Side-chain changes in a nanobody designed against cystatin

The target is cystatin from Cyprinoidei: MNTEMLKCGEWTPEEPITPEEEDICLKMKSDIEKKAGVTFKAYIPLSFRTQLVSGTNHLVKVYVGVGVCVHAMIYEALPCSGRKMTVTGVQHPKIACEPLIPFGH

The starting nanobody, numbered sequentially along its chain, is: QLQLVESGGGLVQPGGSLRLSCEASGSVSSIIYEAWYRQAPGKQRELVAIILIDGNTDYADSVKGRFTISRDNAKNTVYLQMNSLRPEDTAIYYCAATRAGQRVTNPHWGKGTPVTVSS

Computed backbone of the complex, before any changes:
Amino acid sequence: MNTEMLKCGEWTPEEPITPEEEDICLKMKSDIEKKAGVTFKAYIPLSFRTQLVSGTNHLVKVYVGVGVCVHAMIYEALPCSGRKMTVTGVQHPKIACEPLIPFGH
Amino acid sequence: QLQLVESGGGLVQPGGSLRLSCEASGSVSSIIYEAWYRQAPGKQRELVAIILIDGNTDYADSVKGRFTISRDNAKNTVYLQMNSLRPEDTAIYYCAATRAGQRVTNPHWGKGTPVTVSS
């Protein structure tokens, strides 16, 4: 992630996937599938946005085949809370070219 | 074993066009993701365009509307049509491909093809 200074509550622009965000997508795959109600045979992380809160929200775009993506919201708790990650929301199906738009509240 | 060979780079005036090609050989049937990246002098390599196995595409904001990625499956070749070129498009352009089961952020890389946009 390349940011000058993230303001609390602001979402970064949509950025191409990084190794760190790819790791998060891969780690959370089964939880994302559980919320989506489907097991993905193709799973290709593409892009992400982040938001600083009391922790970090990661909004990720993952290609799941046949022109379809899943958009997932993943909350990463602060280090003092063990950096526990929770999938808080999923949008599926999404057309592959749809931009990442923050959702859930 | 997967090999990627880029071609079509060169010197072009601002406003001009170039078409880059990336021919894949070897283990091409497992490719699920192909992309063009570029690296300008003194800059980090950046994603320019992607094309997925089903033909879906996406682009960096800086090139949307000017660049088009496409694929000819019969030739195992991915193209980058670059129109309305600007000096800031000057870079070495790299083809990249990811096979099923591989990390998107650790693809197979081509050798690169230089593009210079200068008056």

Every structure described here is a computed model of the two proteins together, and every outcome is a prediction drawn from such models, not a measurement.

The first step puts isoleucine in place of Val104, in the binder's CDR3 loop, and the variant comes out behind in the prediction. The side chain grows by one carbon, but neither version can be placed reliably on cystatin, so no contact explains the difference. The starting design remains the current lead.

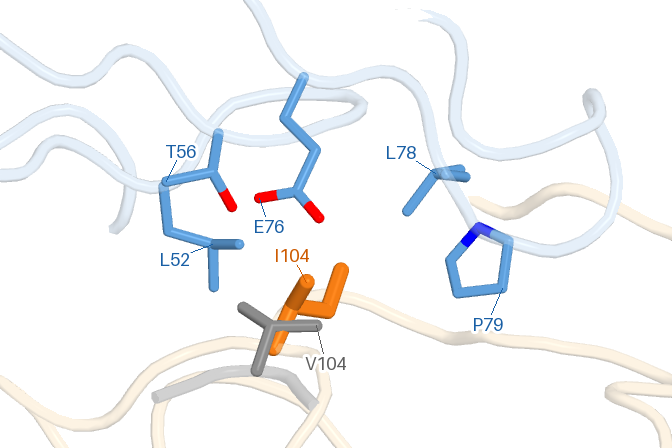
Isoleucine in place of Val104, with the old binder laid onto the new pose, the old side chain gray, the new one orange, and target residues Leu52, Thr56, Glu76, Leu78 and Pro79 blue. These views use one predicted model apiece and draw its polar contacts as dashes; the discussion ignores those that don't recur across predictions.

Isoleucine in place of Leu52 in CDR2, together with tryptophan in place of Arg103 in CDR3, is predicted to impair binding. The binder's placement is still uncertain, and the two effects cannot be separated. Neither mutation is kept.

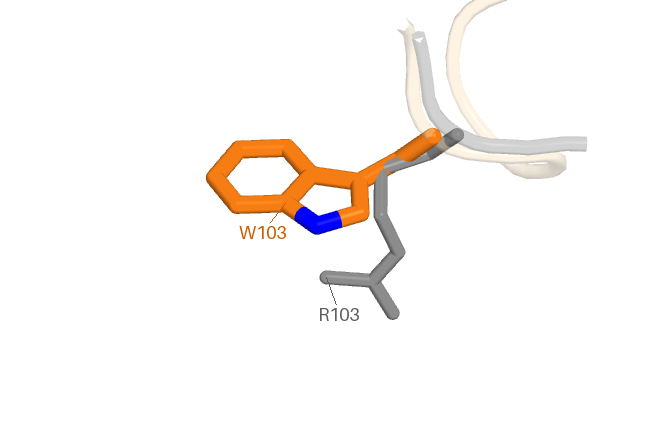
Tryptophan in place of Arg103, with the old binder laid onto the new pose and no target residue near enough to draw.

With methionine in place of Arg103 and tyrosine in place of Thr105, both in CDR3, predicted affinity falls. Again there is no dependable interface to interpret, and the current lead stands.

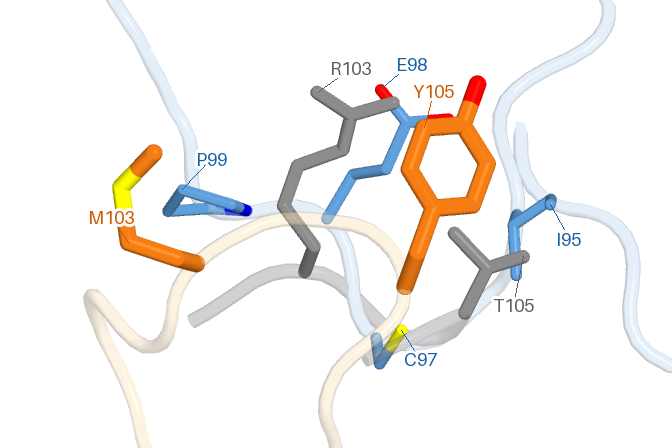
Methionine in place of Arg103 and tyrosine in place of Thr105, with the old binder laid onto the new pose, near target Ile95, Cys97, Glu98 and Pro99.

Threonine in place of Asn56, in CDR2, is predicted to improve binding. The nanobody now takes a well-defined position, with Thr56 grazing target Tyr63, Gly67 and Ala96. Trading an amide for a hydroxyl and a methyl group may suit the neighborhood of an aromatic ring, although such light contacts hardly explain the gain. This variant becomes the current lead.

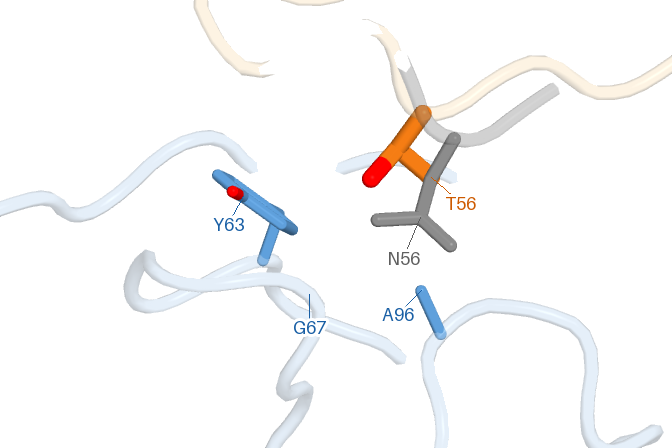
Threonine in place of Asn56, beside target Tyr63, Gly67 and Ala96.

On this background, isoleucine in place of Val104 comes out ahead in the prediction. Valine makes a backbone hydrogen bond to target Glu22. Isoleucine keeps that bond and also rests against target Ile17 and Ile44, so its extra carbon probably helps it reach a hydrophobic patch. The same mutation fell behind in the first step, which suggests that its value depends on how the rest of the binder sits. Ile104 joins Thr56 in the current lead.

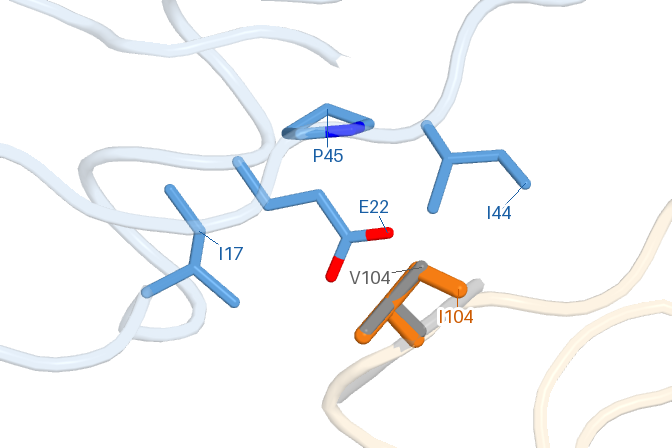
Isoleucine in place of Val104, among target Ile17, Glu22, Ile44 and Pro45.

Isoleucine in place of Tyr33, in CDR1, has a strongly negative predicted effect. The tyrosine only brushes target Ile44 and Leu46, yet the variant has no reliable placement. Those contacts do not account for so large a loss; perhaps the ring helps support the binder's own loops. Tyr33 stays.

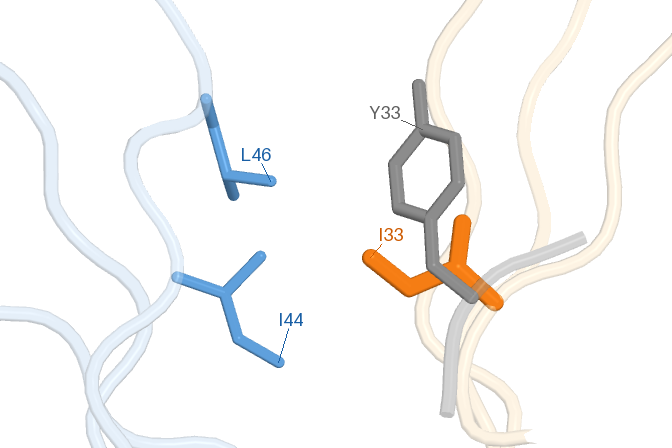
Isoleucine in place of Tyr33, near target Ile44 and Leu46.

Predicted affinity falls sharply with tyrosine in place of Leu52. The leucine lies against Tyr63, on a strand of the target, whereas the variant has no settled binding mode. A longer, rigid ring with a polar tip may not fit that space, and the mutation is dropped.

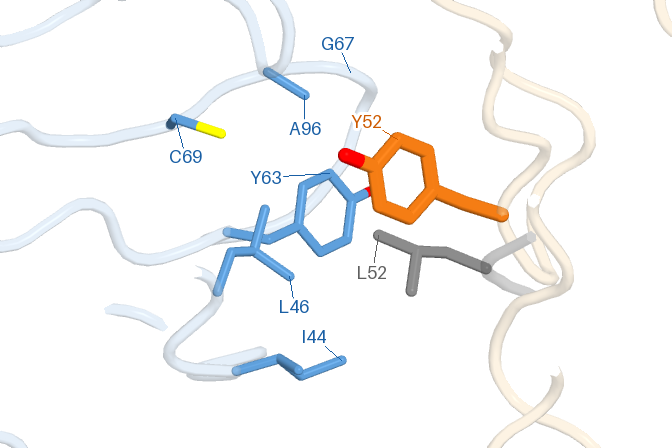
Tyrosine in place of Leu52, with target residues including Ile44, Leu46 and Tyr63.

The next step puts tyrosine in place of Ile53 and valine in place of Thr56, both in CDR2, and is predicted to boost binding greatly. Ile53 has no consistent contact with cystatin, while Tyr53 lies across target Ala42, Ile44 and Tyr63. In the current lead Thr56 already sits against target Tyr63, and valine, similar in shape but nonpolar, does likewise. Meanwhile, binder Asp54 loses its hydrogen bonds to the backbone of target Val66 and Gly67. Broader hydrophobic packing plausibly outweighs that loss, though neither mutation is tested alone. Both are carried into the new lead.

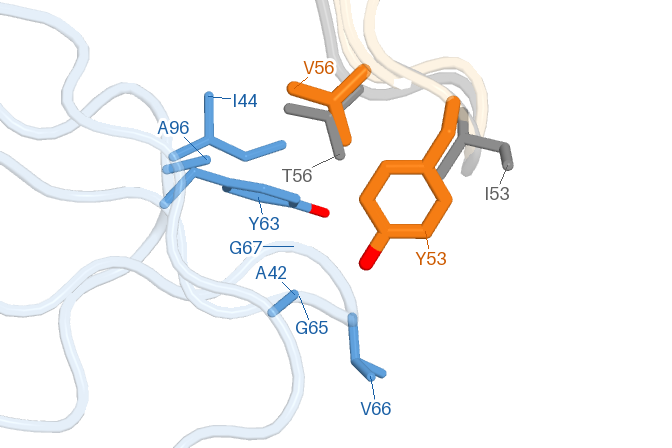
Tyrosine in place of Ile53 and valine in place of Thr56, with target residues including Ala42, Ile44, Tyr63, Val66 and Gly67.

A variant with tyrosine in place of Arg103 and arginine in place of Thr105 comes out far behind in the prediction. In the current lead, Arg103 lies along a target helix, touching Glu22 and Leu26 and forming a salt bridge with Asp23. Thr105 nestles among target Ile17, Thr18, Pro19 and Glu22, and hydrogen bonds to Glu22 through both backbone and side chain. The variant cannot be placed with confidence. Losing the salt bridge, crowding the threonine's niche, or both could be responsible, and the pair is set aside.

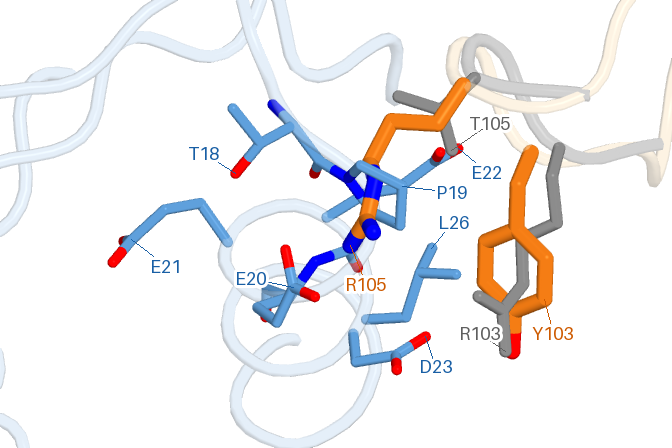
Tyrosine in place of Arg103 and arginine in place of Thr105, laid onto the earlier design's pose, with target residues including Pro19, Glu22, Asp23 and Leu26.

Isoleucine in place of Asp54, in CDR2, is predicted to diminish binding greatly. The aspartate both touches target Tyr63 and hydrogen bonds to it. An isoleucine side chain cannot make that bond, which may be why the model no longer finds a clear position for the binder. The current lead is unchanged.

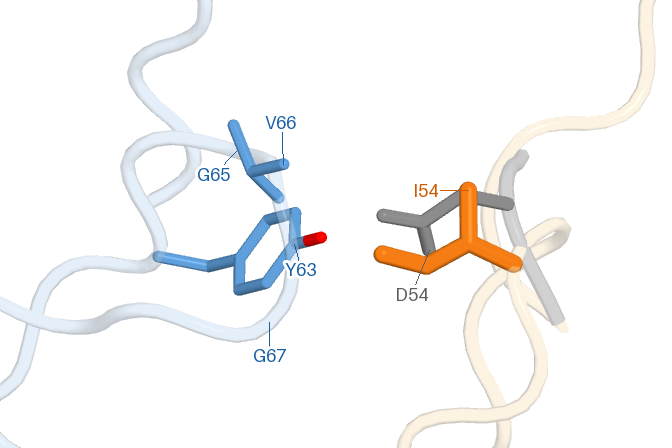
Isoleucine in place of Asp54, near target Tyr63, Gly65, Val66 and Gly67.

For valine in place of Asp54, the predicted effect is also strongly negative. The complex again becomes uncertain, and Asp54 is kept. Because valine is close to aspartate in size, lost polarity or branching near the backbone seems a likelier cause than bulk.

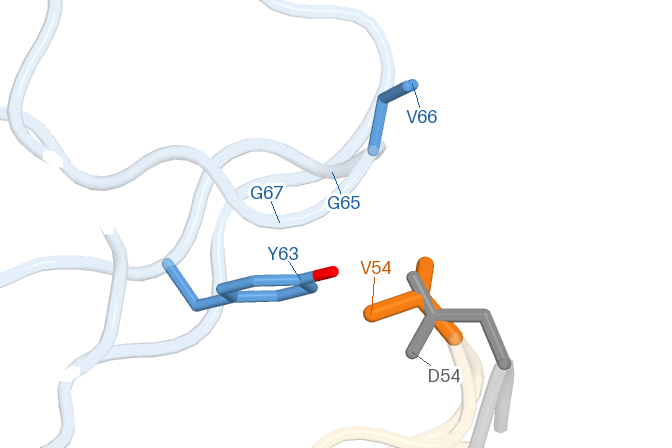
Valine in place of Asp54, laid onto the earlier design's pose, near target Tyr63, Gly65, Val66 and Gly67.

With isoleucine in place of Tyr33 and tyrosine in place of Thr105, predicted affinity falls steeply. No trustworthy arrangement remains. A large ring may be unable to reproduce threonine's close fit and side-chain bond to target Glu22, but the mutation at 33 is already very damaging alone, so the cost at 105 is unknown. Neither is carried forward.

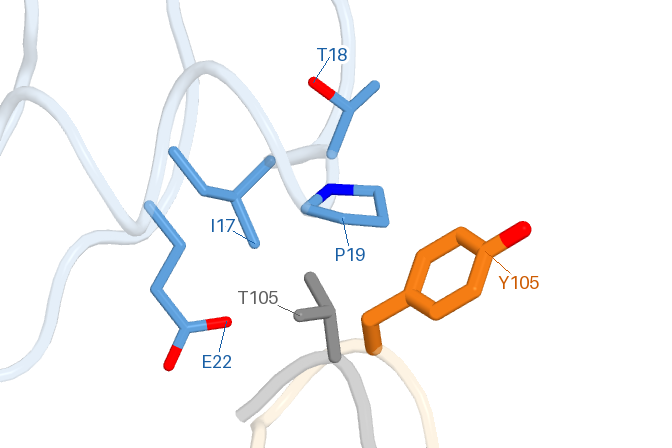
Tyrosine in place of Thr105, beside target Ile17, Thr18, Pro19 and Glu22.

Proline in place of Asp54 is predicted to impair binding severely. Here the complex can still be read: proline makes no hydrogen bond to target Tyr63 and only skims it. Next door, binder Tyr53 loses its packing against target Ala42, Ile44 and Tyr63, and a new contact between binder Leu52 and target Leu46 apparently does not compensate. Proline restricts the backbone, so it may reshape the loop and displace its neighbor. The current lead holds.

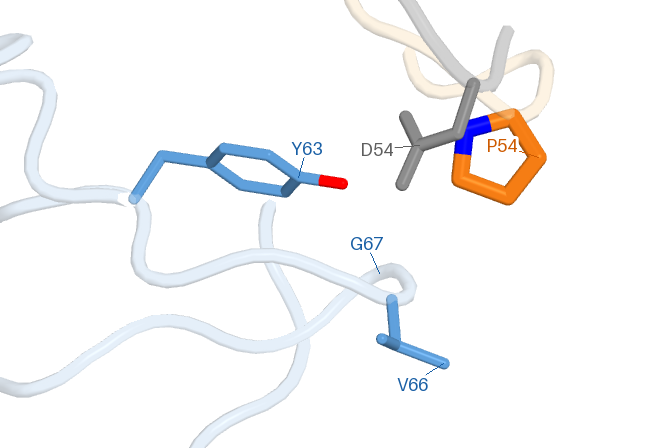
Proline in place of Asp54, with the old binder laid onto the new pose, near target Tyr63, Val66 and Gly67.

Combining threonine in place of Leu52 with leucine in place of Ile104 leaves the design far behind in the prediction. Thr52 still meets target Tyr63. Leu104 keeps the backbone bond to target Glu22 and the contact with Ile44, but lacks isoleucine's packing against Ile17 and Glu22. Elsewhere, binder Tyr53 stops packing against target Tyr63, as does binder Thr105 against target Glu22. In exchange, binder Tyr33 settles onto target Ile44 and Leu46, and binder Asp54 bonds to the backbone of target Val66. The interface seems to shift into a poorer fit, with neither mutation clearly to blame, and both are dropped.

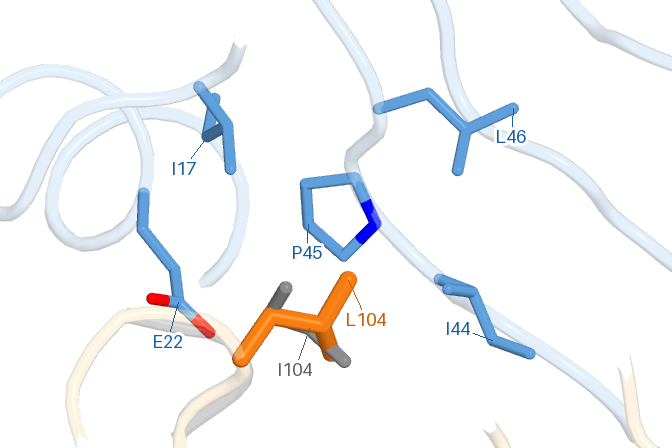
Leucine in place of Ile104, among target Ile17, Glu22, Ile44, Pro45 and Leu46.

Phenylalanine in place of Leu52, paired with serine in place of Val56, has a large negative predicted effect. Both original side chains press against target Tyr63, and the variant has no dependable placement. Phenylalanine may crowd the site, as suspected for tyrosine, while serine offers less nonpolar surface than valine. Their shares cannot be separated, and neither is kept.

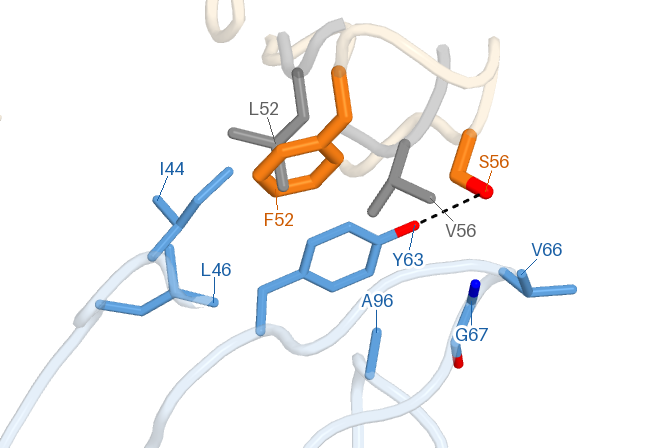
Phenylalanine in place of Leu52 and serine in place of Val56, with target residues including Ile44, Leu46, Tyr63 and Ala96.

Tyrosine in place of Asp54 is predicted to diminish binding sharply. Where aspartate bonds to target Tyr63 in a well-defined complex, this variant's position is unresolved. Tyrosine can form hydrogen bonds too, but its hydroxyl sits much farther from the backbone. Taken with isoleucine, valine and proline, this suggests that the site needs aspartate's short polar side chain or the loop shape it allows. Asp54 stays.

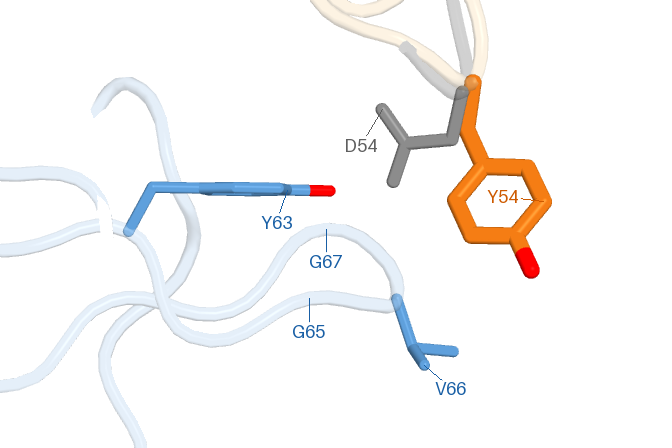
Tyrosine in place of Asp54, laid onto the earlier design's pose, near target Tyr63, Gly65, Val66 and Gly67.

The best design of the series carries tyrosine in place of Ile53, valine in place of Asn56 and isoleucine in place of Val104. It comes out far ahead of the start in the prediction, with a confidently modeled interface.

Its sequence is: QLQLVESGGGLVQPGGSLRLSCEASGSVSSIIYEAWYRQAPGKQRELVAIILYDGVTDYADSVKGRFTISRDNAKNTVYLQMNSLRPEDTAIYYCAATRAGQRITNPHWGKGTPVTVSS

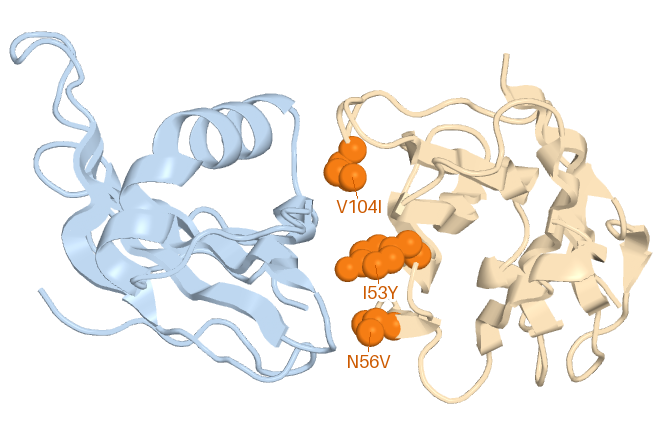
The whole final complex, with cystatin pale blue, the nanobody pale orange and the side chains that differ from the start as orange spheres.

Against this cystatin, the predictions favor a binder that covers two neighboring areas. CDR2 gathers around target Tyr63, with a medium aliphatic side chain at 52, an aromatic ring at 53 that also reaches target Ala42 and Ile44, a hydrogen-bonding aspartate at 54 and a small branched residue at 56. CDR3 holds the target's loop and helix from Ile17 to Leu26. There, arginine at 103 pairs with target Asp23, isoleucine at 104 bridges target Ile17 and Ile44, and a compact threonine at 105 bonds to target Glu22. Binder Ile32 on target Ile44, and the binder's framework Leu47 on target Pro16, complete the interface.

The predictions argue against aromatic rings at 52, against hydrophobic, bulky or proline replacements at 54, and against trading Tyr33 for isoleucine, however light its contacts look. They also favor keeping Arg103 and Thr105, although the evidence for those two comes only from their contacts and from paired mutations.